# Fitting a nanobody to a helical protein surface

A helical surface that mixes charged and nonpolar side chains poses an awkward chemical problem. Covering nonpolar groups releases water and can favor association, but covering polar groups is costly unless they find new partners. A binder must balance the two with loops that fit the available space.

The target here is 4a-hydroxytetrahydrobiopterin dehydratase from Myxococcota, possibly one domain of it, and the binder is a nanobody of 126 residues. All structures and outcomes come from comparing computed models, and none is measured.

Target sequence: MAKKVDDDAIAAFLKGAEDWSREGDSIVRDFKAASDRDAVRAIGRIADLAIGANHHPELTWVYDSLHIVLSTHDVGGLTKKDLHLAGCIDDVLADTPSA

Starting nanobody: QVQLQESGGGLVAAGGSLRLSCAASGNISIIKLMGWYRQAPGKERELVASINIVDIANYADSVKGRFTISRDNAKNTVYLAMASLKPEDTAVYYCAAARRWLAGPYVSDPSAYDYWGQGTQVTVSS

This is the structural model for those sequences.
């Protein structure tokens, strides 16, 4: 089973990842792309990351906007996989045209 | 500004061990990933191992099981423990650091790394 990260590690991560916020047992990020096509391209890249890591976010897509939720269901909180994937998603979105 | 300083290189017999160190200084809070690259004469620079700030490590296939990357957050230092060294491991070893979280093929793309050390020579004799 994956090991749950403690609150101090989460706080340290979020200090360097300002677009993410903690919501209960999850971290969440919103992103508004410059177009729906840009949002879809970002979804594809995020999906590739998730498959490669064998760890998947909840993704909600409406037109040009994404809502991204990361948690580790099995432990009722966050693991290293959540924090790593959040960082990789930040890199994808930094390369994605935004509104 | 981030500065990286390697140490621990040298001459070692085949089958031997070395430990490389890379101390980071300056604005280190922006670093998400540190790693070791090596370059043998006439060859391109290649990733050896990397470790990110949540302690997820990656290794080149050629060194798996023989090399271990680790970090000491208190000293802002990354280590490469090299065991069972082979003449093929002879190279200049470079410490590298990235401001971005790298994944997949990008972890082994040297152009994705923002900061580089000066290099330390490792020579493995038979």

Numbering is sequential along each chain, with no antibody scheme. Each trial mutates the current lead, the best design so far, and is compared with it. The first lead is the starting nanobody, whose placement on the target is uncertain.

## The binder's CDR2 and CDR3 loops

Problem 1. Binder I56, in CDR2, has no contacts that can be trusted. What happens when I56D replaces its hydrocarbon with a negative charge?

Solution. The variant is predicted to bind worse and is dropped. Its placement is also uncertain, so no particular contact explains the loss.

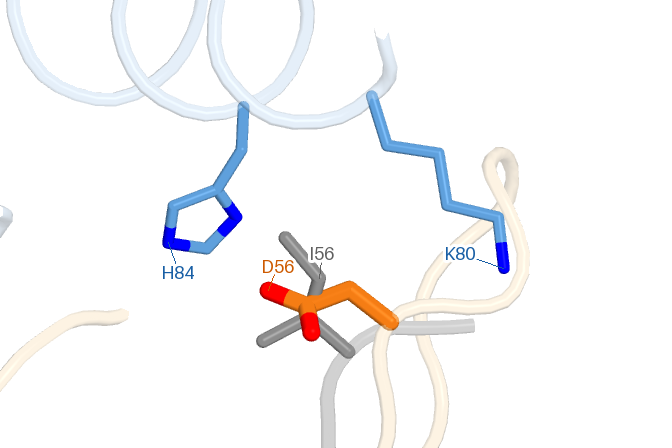
I56D is shown with the old side chain in gray, the new one in orange, and target K80 and H84 in blue. Each close-up shows one of several predicted models, with close polar atoms joined by dashes; the text follows the consensus of the predictions, so the two can differ.

Problem 2. The partners of binder R100, in CDR3, are likewise unknown. How does R100Y, which trades a positive charge for an aromatic ring, fare?

Solution. It is predicted to bind worse, and arginine stays. The charge may matter, but the model is too unsettled to show why.

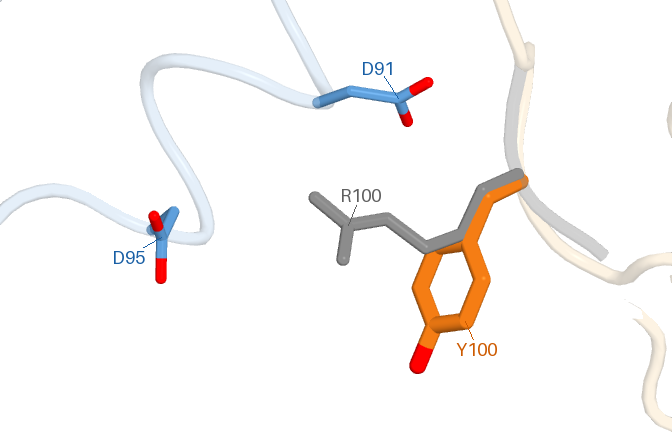
R100Y is shown with target D91 and D95.

Problem 3. Binder W101 is a large CDR3 aromatic with no established contacts. What does the small, polar substitution W101N do?

Solution. Predicted binding is worse, so tryptophan remains. Asparagine offers much less surface to bury, a possible reason that this variant's doubtful placement cannot confirm.

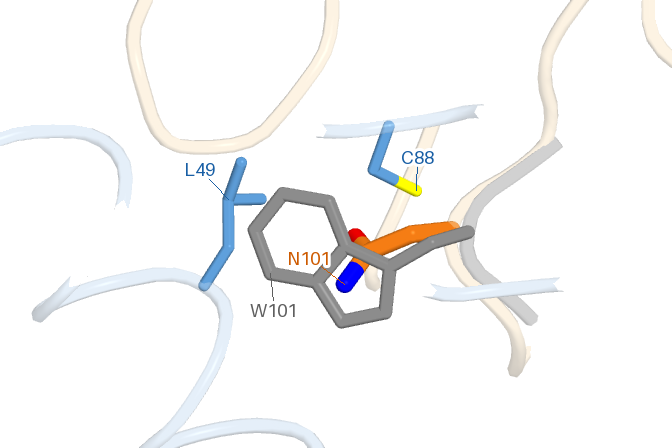
W101N is shown with target L49 and C88, with the old binder laid onto the new pose.

Problem 4. Binder R100 still has no known partner. What follows from R100Q, which keeps a flexible polar side chain but removes the charge?

Solution. This variant is also predicted to bind worse and is set aside. It has no reliable position on the target, though both neutral replacements losing suggests a role for the charge.

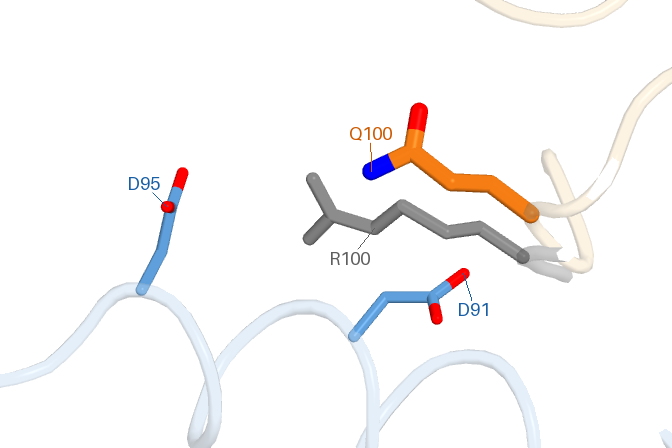
R100Q is shown with target D91 and D95.

Problem 5. With the contacts of binder I56 unresolved, what is the effect of restricting the CDR2 backbone through I56P?

Solution. The proline variant is predicted to bind worse and is discarded. Proline limits loop shape and removes a backbone hydrogen-bond donor, but the uncertain model cannot say whether either matters.

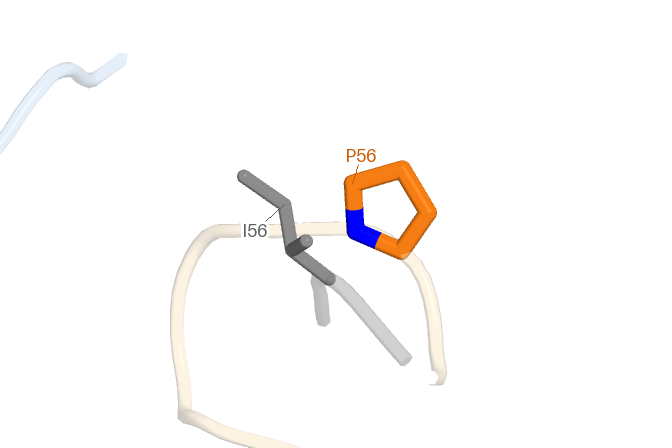
I56P is shown with the old binder laid onto the new pose and no target residue near enough to draw.

Problem 6. How does I56Q, polar but uncharged, compare with that same unplaced isoleucine?

Solution. It too is predicted to bind worse, leaving the starting design as the current lead. Again no dependable arrangement emerges, although the loss suggests that charge alone does not explain the aspartate result.

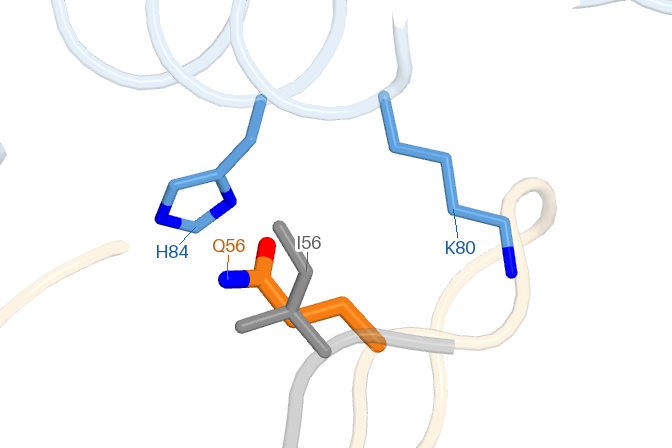
I56Q is shown with target K80 and H84.

Problem 7. Binder G104, in CDR3, has no side chain and no assignable contacts. What happens with the branched, nonpolar substitution G104V?

Solution. The design is predicted to bind better, and G104V enters the current lead. The nanobody now has a credible placement, yet V104 makes no consistent contact with the target. The benefit may be indirect, since valine allows fewer loop shapes than glycine.

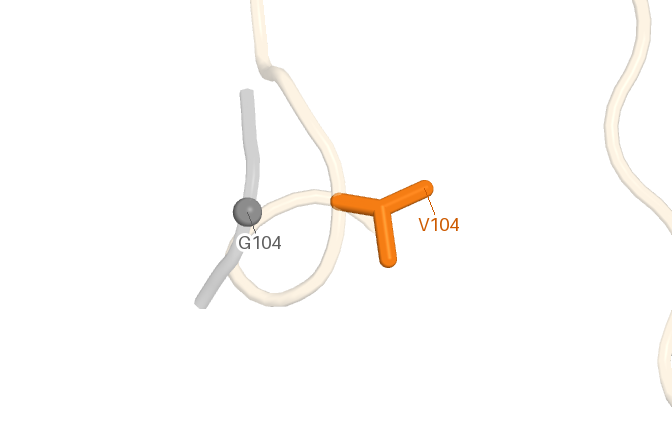
G104V is shown with no target residue near enough to draw.

## The loops facing target K80, H84 and D91

Problem 8. In the current lead, binder D55 in CDR2 has a backbone hydrogen bond to target K80. What does D55Y do?

Solution. The variant is predicted to bind worse and is not kept. Its placement becomes uncertain. A backbone bond could in principle survive the swap, so the cost may lie in the ring's bulk or in losing a negative charge near the lysine.

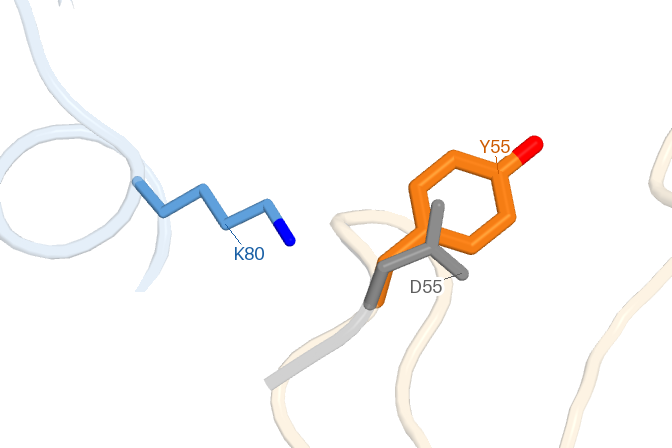
D55Y is shown with target K80.

Problem 9. Binder R100 now lies against target D91 and forms a salt bridge with target D95. How does R100Y fare in this background?

Solution. It is predicted to bind far worse, so R100 is retained. The nanobody no longer settles reliably on the target. Tyrosine cannot form a salt bridge, and neither can the glutamine tried earlier, which suggests that this acidic patch favors a positive partner.

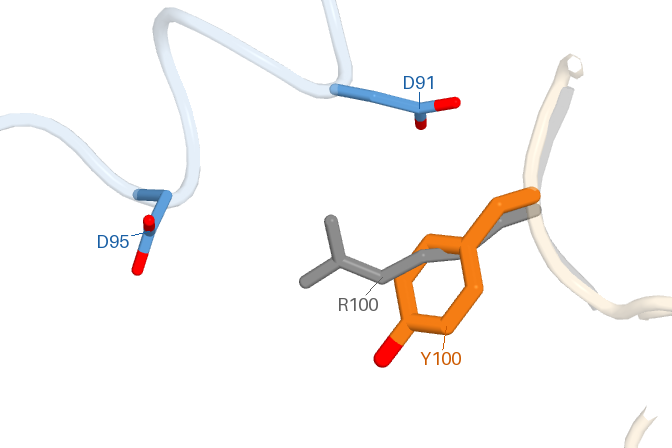
R100Y is shown with target D91 and D95.

Problem 10. Binder I56 rests against target K80 and H84. What happens when I56W puts a broad aromatic ring there?

Solution. The design is predicted to bind far better, and the current lead becomes I56W/G104V. W56 contacts target H84 but not K80, against which binder D55 now rests. The flat ring probably covers the histidine region more effectively. That fits the losses with the smaller aspartate, proline and glutamine, although those were tried before G104V.

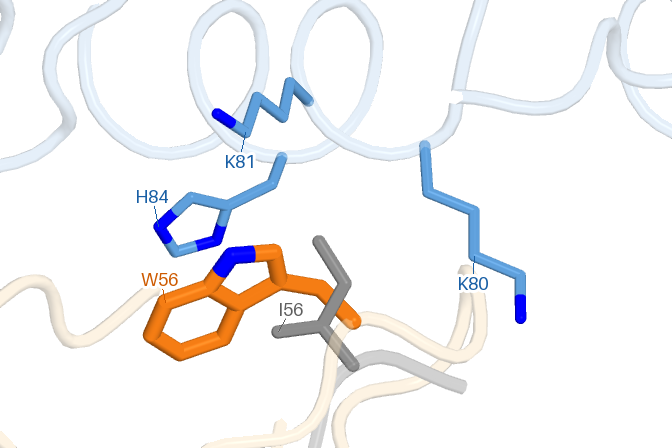
I56W is shown with target K80, K81 and H84.

## CDR3 beside target H84 and C88

Problem 11. Binder L102 only grazes target H84 and C88. What is the effect of enlarging it through L102Y?

Solution. The variant is predicted to bind worse, and leucine stays. Y102 skims the same residues and target D91. Elsewhere, binder W56 gains contact with target K81, while binder D55 stops resting against target K80. The ring may shift the nanobody without fitting closely itself, but these mixed changes give no clear explanation.

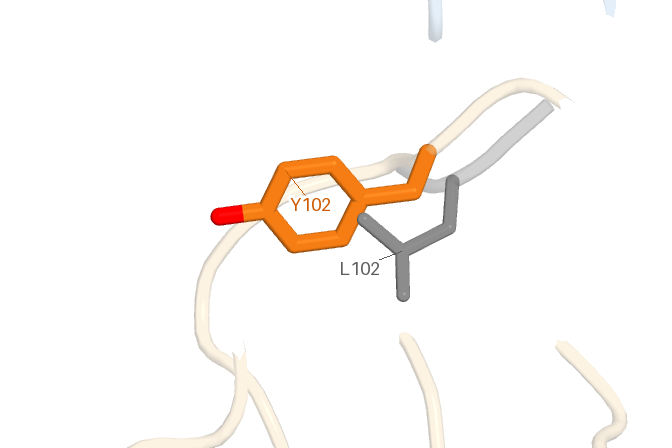
L102Y is shown with no target residue near enough to draw.

Problem 12. Binder A103 makes only faint contact with target L49, H84 and C88. What follows when A103G removes its methyl group?

Solution. Predicted binding is far better, making I56W/A103G/G104V the current lead. G103 brushes the same residues, and the gains appear elsewhere. Binder W56 meets target K81, binder L102 forms a backbone hydrogen bond to target D91, and binder V104 settles against target G52. Glycine probably lets the loop sit closer or adopt a bend that alanine resists.

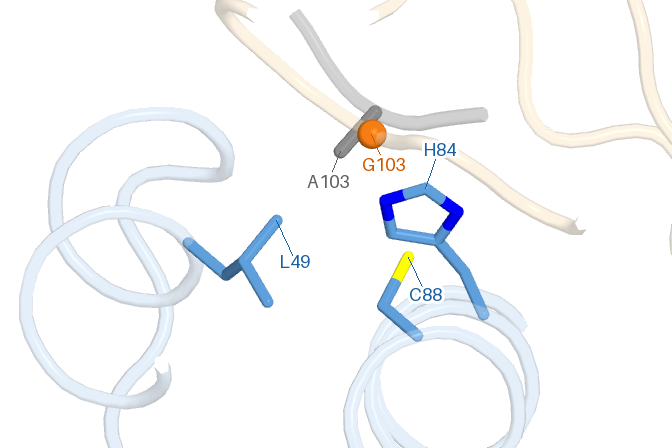
A103G is shown with target L49, H84 and C88.

Problem 13. Binder G103 lies at the edge of contact with target L49, H84 and C88. How does a nonpolar side chain, introduced by G103L, fare there?

Solution. It is predicted to bind far worse, and glycine is kept. The model loses its reliable placement. With glycine ahead of both alanine and leucine, the likely lesson is that this position has little room or needs glycine's backbone freedom.

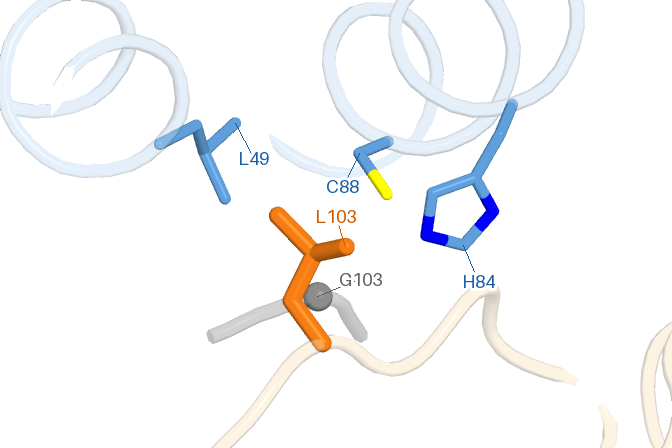
G103L is shown with target L49, H84 and C88.

## Side chains meeting target H84 and D91

Problem 14. Binder N52, in CDR2, forms a hydrogen bond to target H84. What does N52Y do?

Solution. The tyrosine variant is predicted to bind far worse and is dropped. Its position on the target is doubtful. Tyrosine can form hydrogen bonds, but its hydroxyl sits much farther from the backbone, probably too far to replace the asparagine amide.

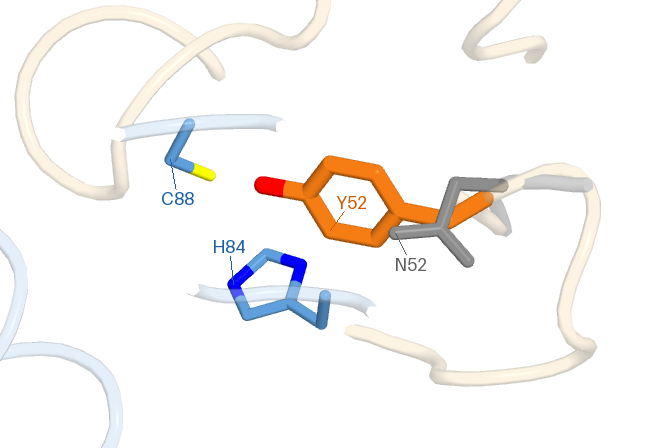
N52Y is shown with target H84 and C88, with the variant laid onto the earlier design's pose.

Problem 15. N52Q keeps the amide that bonds to target H84 but extends it by one carbon. What is the result?

Solution. This variant is also predicted to bind far worse, so N52 remains. No trustworthy placement survives. As both longer residues lose, the bond probably depends on exact reach as well as suitable chemistry.

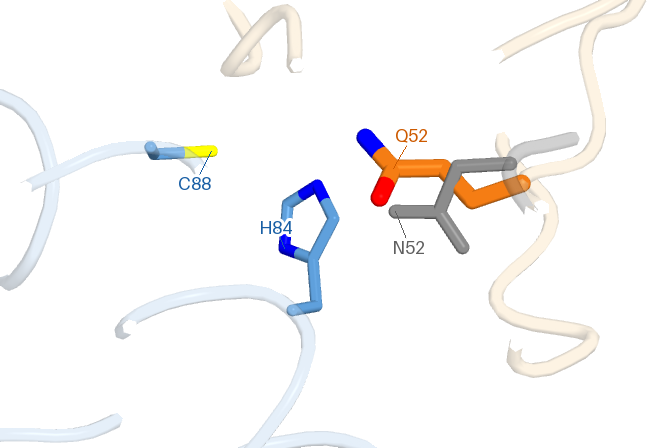
N52Q is shown with target H84 and C88.

Problem 16. Binder W101 lies across target F13, G87, C88 and D91, with a backbone hydrogen bond to D91. How does W101M, nonpolar but narrower, compare?

Solution. It is predicted to bind far worse, and tryptophan stays. M101 keeps the backbone bond and the contacts with target G87 and C88, but no longer lies against F13 or D91. Binder L102 also loses its backbone bond to target D91. The broad ring probably spans this patch and steadies the loop, which would also account for the loss with asparagine.

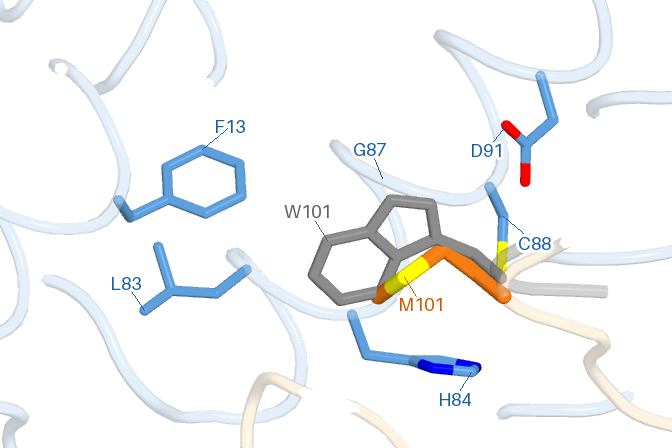
W101M is shown with target F13, L83, H84, G87, C88 and D91.

## What this target asks of a binder

The best design overall is I56W/A103G/G104V. It is predicted to bind far better than the start, and its interface is modelled with confidence.

Final nanobody: QVQLQESGGGLVAAGGSLRLSCAASGNISIIKLMGWYRQAPGKERELVASINIVDWANYADSVKGRFTISRDNAKNTVYLAMASLKPEDTAVYYCAAARRWLGVPYVSDPSAYDYWGQGTQVTVSS

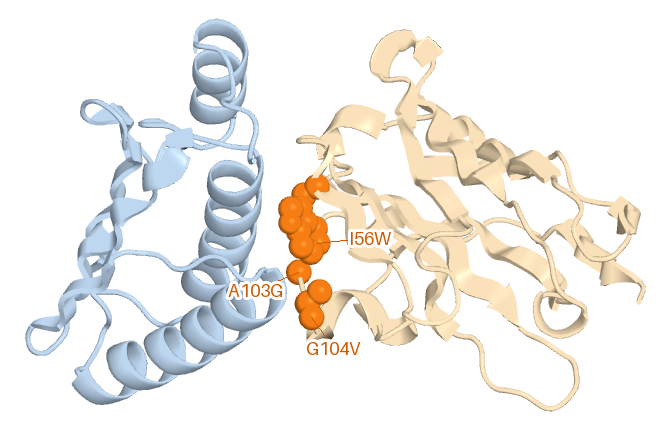
The whole final complex shows the target in pale blue, the binder in pale orange, and side chains that differ from the start as orange spheres.

In CDR2, the predictions favor a short amide at binder 52 to bond with target H84, and a broad aromatic at 56 to cover target A53, K81 and H84. Aspartate is preferred to tyrosine at binder 55, which has a backbone bond to target K80. Binder V54 rests against target L83 and H84, though it is never varied.

In CDR3, they favor arginine at binder 100, which bonds to the backbone of target D91 and pairs with target D95, and tryptophan at 101, spanning target F13, G87, C88 and D91. The backbones of binder W101 and L102 also bond to target D91. Glycine at binder 103 appears to let the loop fit, with V104 against target G52 and the untested Y106 against target L49.

The predictions argue against lengthening binder 52, neutralizing 100, shrinking 101, placing tyrosine at 55 or 102, adding a side chain at 103, or using a smaller polar residue or proline at 56. Overall, they favor broad rings at 56 and 101, well-matched polar partners, and a compact CDR3 bend.